# Minibinder substitutions against D-aminoacyl-tRNA deacylase

Target, D-aminoacyl-tRNA deacylase: MKIVLQKVSQASVVVDSKVISSIKHGYMLLVGISIDDSMAEIDKLSKKVLSLRIFEDESRNLWKKNIKEANGEILSVSQFTLMAKTKKGTKPDFHLAQKGHIAKELYEEFLKLLRSDLGEEKVKDGEFGAMMSCSLTNEGPVTIILDSDQ

Starting binder: GLSEAEIAARTEELLREMREAAAAGDMERFAEALRRLVELLRGRPAQQFNVGDYVIIVFPQAKGGQEHDLPAAQ

In silico complex, binder last:
Amino acid sequence: MKIVLQKVSQASVVVDSKVISSIKHGYMLLVGISIDDSMAEIDKLSKKVLSLRIFEDESRNLWKKNIKEANGEILSVSQFTLMAKTKKGTKPDFHLAQKGHIAKELYEEFLKLLRSDLGEEKVKDGEFGAMMSCSLTNEGPVTIILDSDQ
Amino acid sequence: GLSEAEIAARTEELLREMREAAAAGDMERFAEALRRLVELLRGRPAQQFNVGDYVIIVFPQAKGGQEHDLPAAQ
Repeated sequence: MKIVLQKVSQASVVVDSKVISSIKHGYMLLVGISIDDSMAEIDKLSKKVLSLRIFEDESRNLWKKNIKEANGEILSVSQFTLMAKTKKGTKPDFHLAQKGHIAKELYEEFLKLLRSDLGEEKVKDGEFGAMMSCSLTNEGPVTIILDSDQ
Repeated sequence: GLSEAEIAARTEELLREMREAAAAGDMERFAEALRRLVELLRGRPAQQFNVGDYVIIVFPQAKGGQEHDLPAAQ
């Protein structure tokens, strides 16, 4: 399982030129689920997302708060291309990506774990199976990848 | 500013601290080391580091919004 995490001051998901979900301050997550993933990886990585401290406190001391303490929101989208490999030449290989219906079930469990900690309204998702465009303002200057296979 | 050798040495020190903090579950210590790493590498080309279960990508300072197209096959 891989998660690409960016801290944002705003993010939105667009399908067919319409904004279908948006957040203000918080995280944009891209979530890739592999063929070997189970609830163990879902639980492990959801806890890591929630425990990271990369938000400022009220006194503007950098990186003192986690997302819950900062009253942040999460915009999460499932992205199978995170499981890509380049083995022979430049063509990506997605054979490590989980099948669509199994990936959807695990992804929904991941969202449920985030929502149980942050609250239902604090966790938005995209539209599974749709062509999505993500717009975000990265507060930077890091991108963090969580990878359960390490 | 700092020399390339000094930046490399301080980077390794901060990465070691982050690995120790992650192994101990000390997320306050982890965050402080990461903050210092980001400040050390500000304005430099993007660099990638492996820190236990984390891959940290430090980017050049970016301004404005970002847009990404995602494939429909999720």

Every structure and binding outcome here comes from prediction, not measurement.

## I56W and V58Y

Carrying I56W and V58Y, the binder is predicted to bind worse than the starting design, which serves as the reference. Both substitutions put bulky aromatics on its second strand. Neither version docks convincingly, so contacts cannot explain the drop.

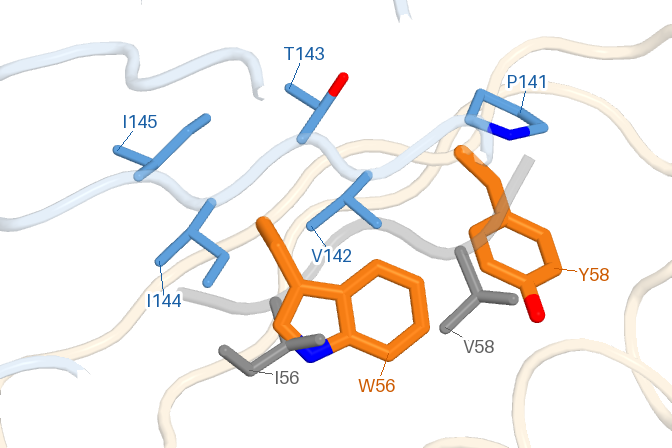
I56W and V58Y (old side chains gray, new orange) beside target Pro141 to Ile145 (blue). In every panel, a dashed line is a polar contact in that particular model; a bond that most other predictions lack is treated as absent in the text.

## L34F and D53K

Against the reference, L34F with D53K logs as worse in predicted binding. One substitution adds a ring to the binder's second helix, and the other reverses a loop charge. The binder's placement stays uncertain, and neither can be blamed alone.

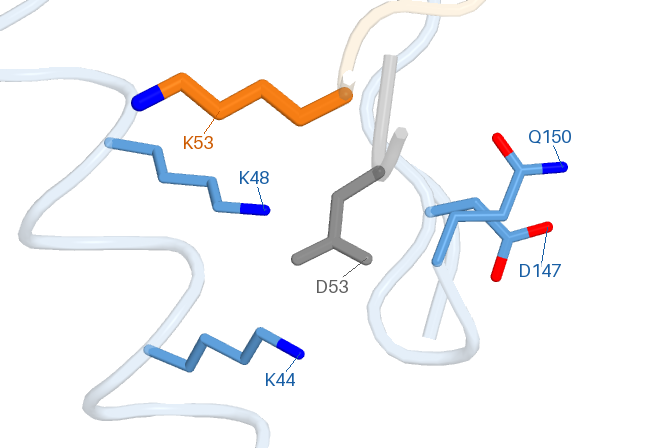
D53K with target Lys44, Lys48, Asp147 and Gln150.

## L34K

For L34K, the direction of predicted binding is downward. A charged side chain replaces a hydrophobic one on the binder's second helix, again without a reliable pose to interpret.

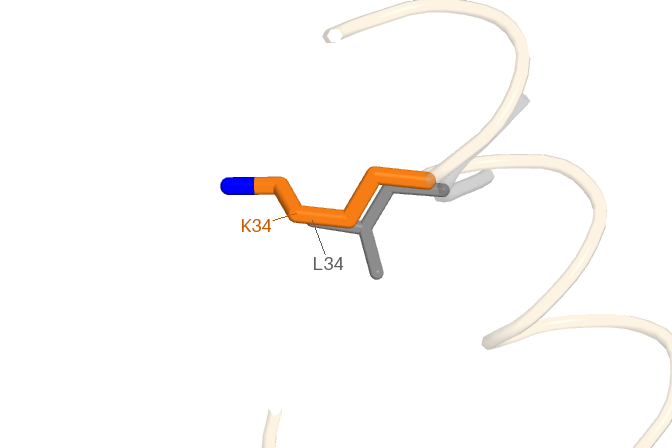
L34K, with the old binder overlaid on the new pose and no target residue near enough to draw.

## V55T

The V55T variant is predicted to bind tighter and becomes the reference. The binder now takes a defined position, its Thr55 packing against target Ile145 and sharing a backbone hydrogen bond with it. Threonine keeps valine's strand-friendly branched shape but adds a hydroxyl, which may suit a partly exposed site.

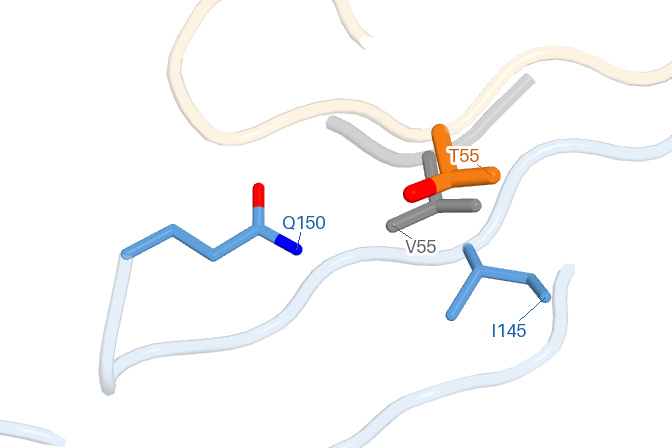
V55T with target Ile145 and Gln150.

## T55Y and Q74S

Carrying T55Y and Q74S, the binder is greatly impaired in modelled binding. In the reference, binder Thr55 pairs with target Ile145 and the binder's terminal Gln74 rests on target Phe80; the variant has no dependable pose. Tyrosine may be too large for the strand pairing, though its effect is not isolated.

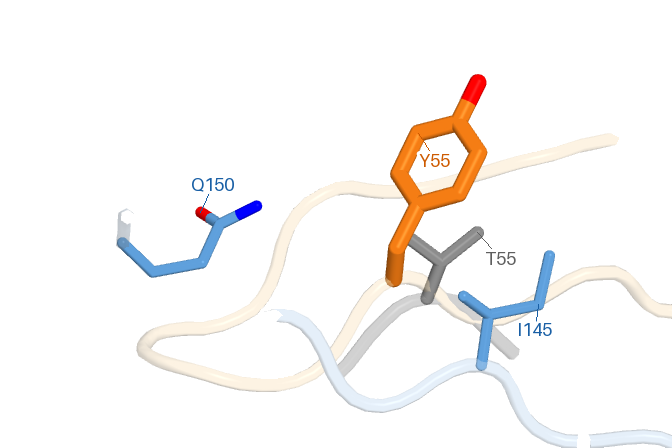
T55Y with target Ile145 and Gln150.

## L34V

L34V registers as far worse than the reference in predicted binding. Binder Leu34 lies against target Trp63, and with valine the docking becomes uncertain. Valine is shorter and less suited to helices, so it may fail to reach the indole ring or may unsettle the helix.

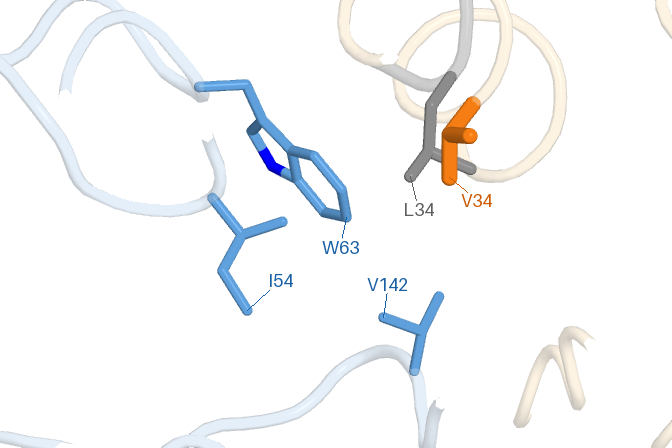
L34V with target Ile54, Trp63 and Val142.

## G65E and H68I

With G65E and H68I, predicted binding moves upward, and both are carried forward. Contacts at these third-strand positions hardly change: binder residue 65 still only grazes target Leu136 and Thr137, and binder residue 68 keeps its backbone hydrogen bond to target Cys134.

The binder's tail does rearrange. Its Ala72 meets target Met131, while its Ala73 leaves target Phe128, bonds to the backbone of target Gly129 and replaces binder Pro71 and Gln74 against target Phe80. A steadier strand may seat the tail better, but neither substitution can take sole credit.

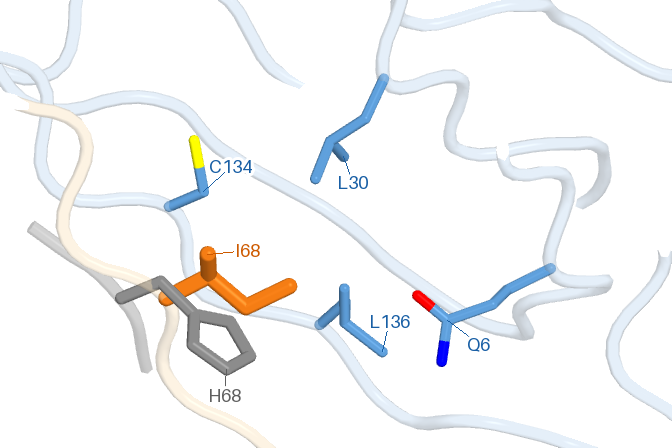
H68I with target Gln6, Leu30, Cys134 and Leu136.

## A31Q

The A31Q variant is expected to bind far more weakly than the reference. Binder residue 31 still touches target Arg53, but its helix neighbours Met27 and Glu28 lose contact with target Ser51 and Arg53, respectively. The longer side chain probably props the helix away from the surface.

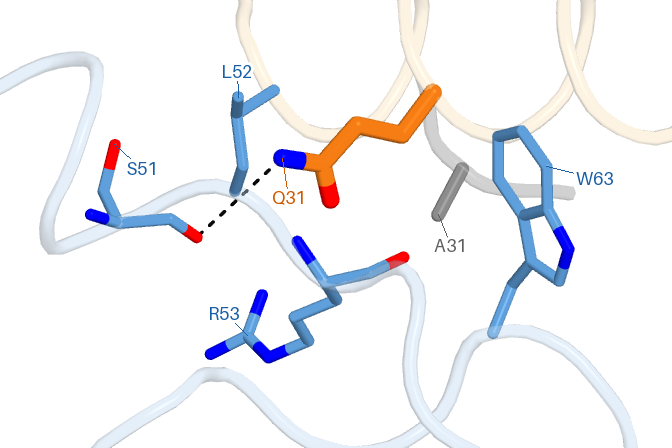
A31Q with target Ser51, Leu52, Arg53 and Trp63.

## A31L and D53N

Carrying A31L and D53N, the binder is severely impaired in predicted binding and no longer docks reliably. Binder Asp53 forms salt bridges to target Lys44 and Lys48, which neutral asparagine cannot reproduce. Leucine may also crowd the spot where binder Ala31 meets target Arg53. Either could account for the loss.

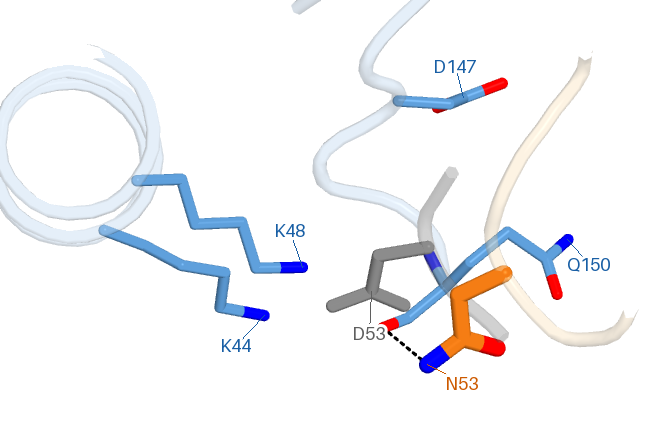
D53N with target Lys44, Lys48, Asp147 and Gln150.

## T55V and I57F

Against the reference, T55V with I57F logs as far worse in computed binding. The binder strand keeps its backbone hydrogen bonds to target Thr143 and Ile145. However, its Val55 loses the packing against target Ile145, while its Phe57 now leans on both target residues. Reverting to valine plausibly contributes, and the added aromatic contact does not rescue the design.

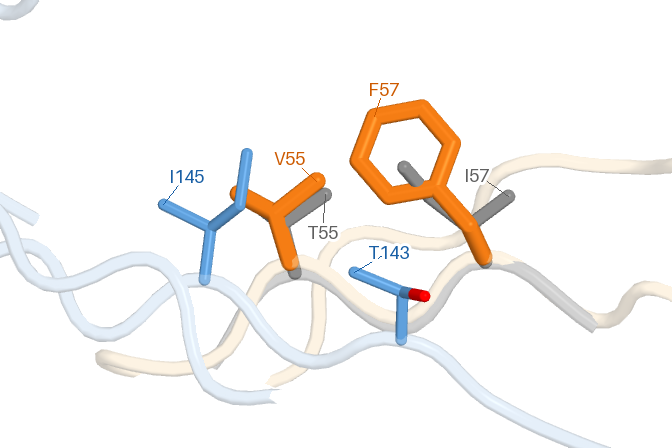
T55V and I57F with target Thr143 and Ile145.

## F59M

For F59M, predicted binding shows no clear movement, and the reference stands. This binder loop residue keeps its backbone hydrogen bond to target Pro141 and adds packing there. Binder Ile56 shifts from target Val142 to Ile144, and binder Ala73 leaves target Phe80. Exchanging these hydrophobic side chains seems to matter little overall.

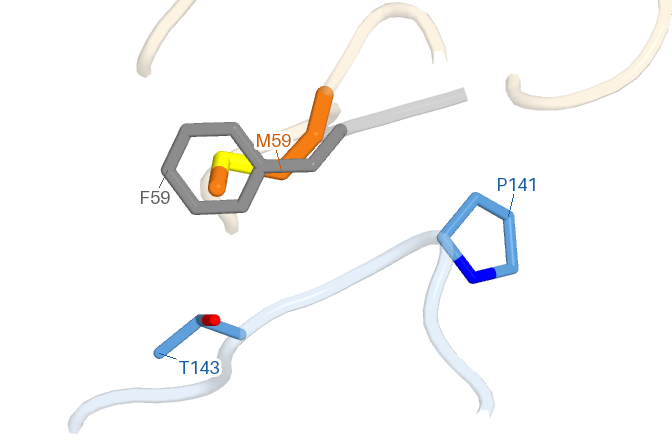
F59M with target Pro141 and Thr143.

## Y54F and D69K

The variant with Y54F and D69K is predicted to bind more weakly than the reference. Without its hydroxyl, binder residue 54 retains target Lys48 and Leu146 but loses Leu52, and binder Asp53 stops packing against target Lys48. Binder Lys69 hydrogen-bonds to target Ser133 as the aspartate does. The contacts point toward position 54, though the charge reversal could also matter.

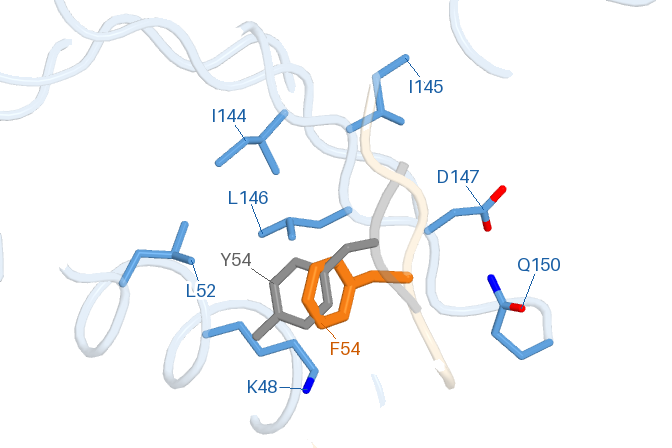
Y54F with target residues including Lys48, Leu52 and Leu146.

## M27E and E28R

Carrying M27E and E28R, the binder is impaired in modelled binding. On its second helix, Glu27 gains a hydrogen bond to target Ser51, but binder Arg28 brings a positive charge close to target Arg53. Binder Tyr54 and Ile56 also lose target Leu52 and Val142, respectively. Repulsion and lost packing may outweigh the new bond.

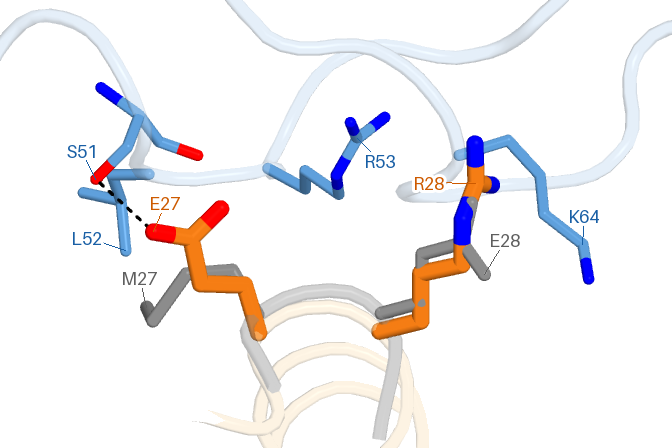
M27E and E28R with target Ser51, Leu52, Arg53 and Lys64.

## Y54V

Y54V comes out far worse than the reference in predicted binding. Binder Tyr54 spans target Lys48, Leu52 and Leu146, whereas valine reaches only Leu146. This single substitution suggests that the site needs a long aromatic side chain to bridge the target's helix and strand.

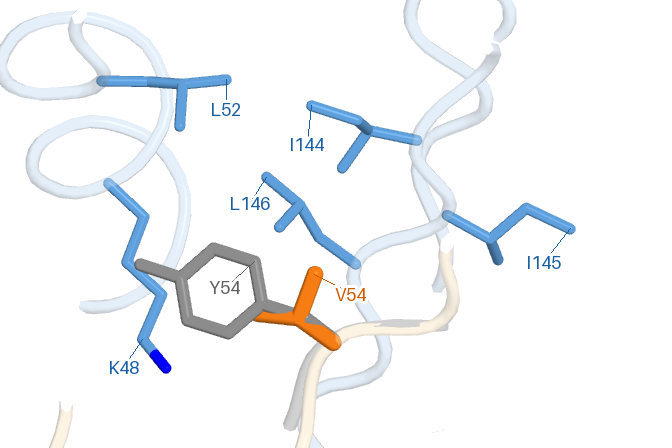
Y54V with target residues including Lys48, Leu52 and Leu146.

## D53W and P71F

With D53W and P71F, predicted binding falls steeply, and no trustworthy pose remains. Binder Pro71 only brushes target Thr81, Ala130 and Met131. Binder Asp53, by contrast, pairs with target Lys44 and Lys48 and bonds to the backbone of target Asp147. Losing the acid is the likelier cause, although it is not tested alone.

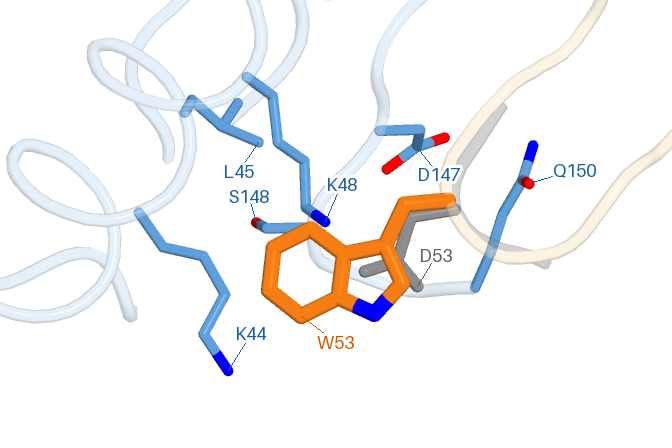
D53W with target residues including Lys44, Lys48 and Asp147.

## Q66N and A73P

The variant with Q66N and A73P is expected to bind much more weakly than the reference. Binder Asn66 stays paired with target Leu136 but loses glutamine's hydrogen bond to target Gln6, presumably because it is shorter. Binder Pro73, having no amide hydrogen, loses the backbone bond to target Gly129. Packing persists at both positions, which implicates the missing hydrogen bonds.

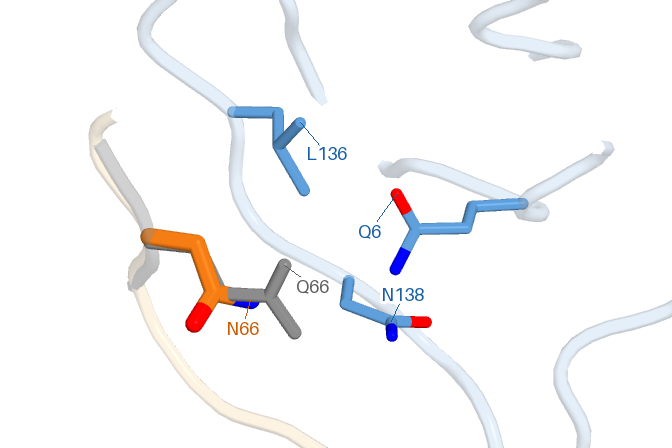
Q66N with target Gln6, Leu136 and Asn138.

## F59D

Carrying F59D, the binder is greatly improved in predicted binding and becomes the reference. Its Asp59 keeps the backbone hydrogen bond to target Pro141. Binder Ile56 moves from target Val142 to Ile144, but F59M produces that shift without benefit, so the contacts do not explain the gain. A small, charged residue may suit this loop better than either hydrophobic one.

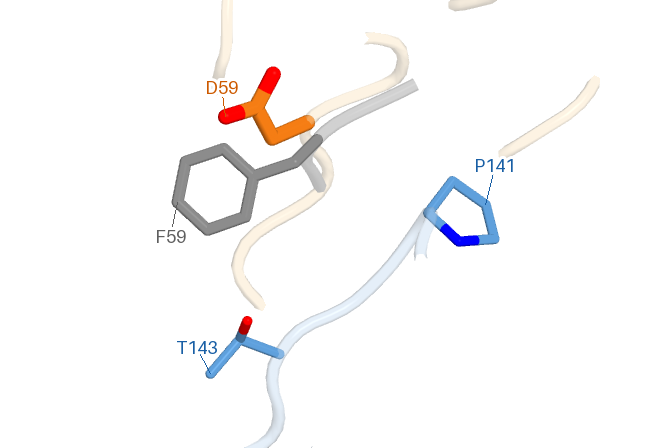
F59D with target Pro141 and Thr143.

## A62Y and I68V

Against the reference, A62Y with I68V logs as worse in predicted binding. In a binder loop, Tyr62 merely skims target Asn138 to Pro141. Binder Val68 keeps the backbone bond to target Cys134 but loses the contact with target Leu30 that isoleucine makes in this reference. Binder Ile56 also returns from target Ile144 to Val142. The shorter reach at 68 may be responsible, though tyrosine could contribute.

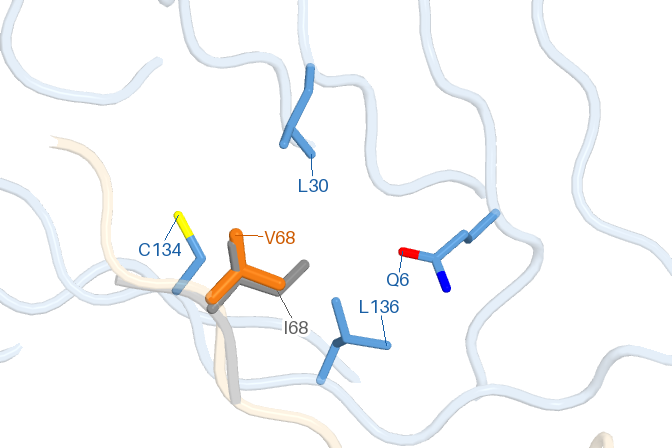
I68V with target Gln6, Leu30, Cys134 and Leu136.

## V55T, F59D, G65E and H68I together

The best design overall carries these substitutions. It has a confidently modelled interface and is predicted to bind far better than the start.

Final sequence: GLSEAEIAARTEELLREMREAAAAGDMERFAEALRRLVELLRGRPAQQFNVGDYTIIVDPQAKGEQEIDLPAAQ

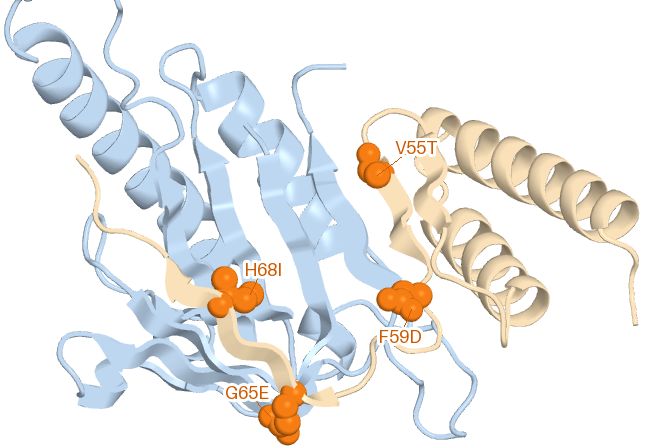
The whole complex, with the target pale blue, the binder pale orange, and V55T, F59D, G65E and H68I as orange spheres.

## What the target wants from a binder

The predictions favor backbone pairing along two stretches: binder residues 53 to 59 against target Asp147 to Pro141, and binder residues 64 to 73 against target Asn138 to Gly129.

In the binder's first stretch, they favor an acid at 53 facing target Lys44 and Lys48, tyrosine at 54, threonine at 55 and aspartate at 59. In the second, they favor glutamine at 66 to reach target Gln6, glutamate at 65 together with isoleucine at 68, and a free backbone amide at 73. On the binder's helix, they favor a small residue at 31 and leucine at 34 against target Trp63. Evidence is most direct for positions 31, 34, 54, 55 and 59, each changed alone.

The predictions disfavor shortening binder residues 34, 54 or 66, enlarging 31, removing the charge at 53, placing proline at 73 or bringing a positive charge beside target Arg53. Designs that add aromatic bulk at binder positions 55 to 58 also fare worse in predicted binding, even where a ring makes new contacts.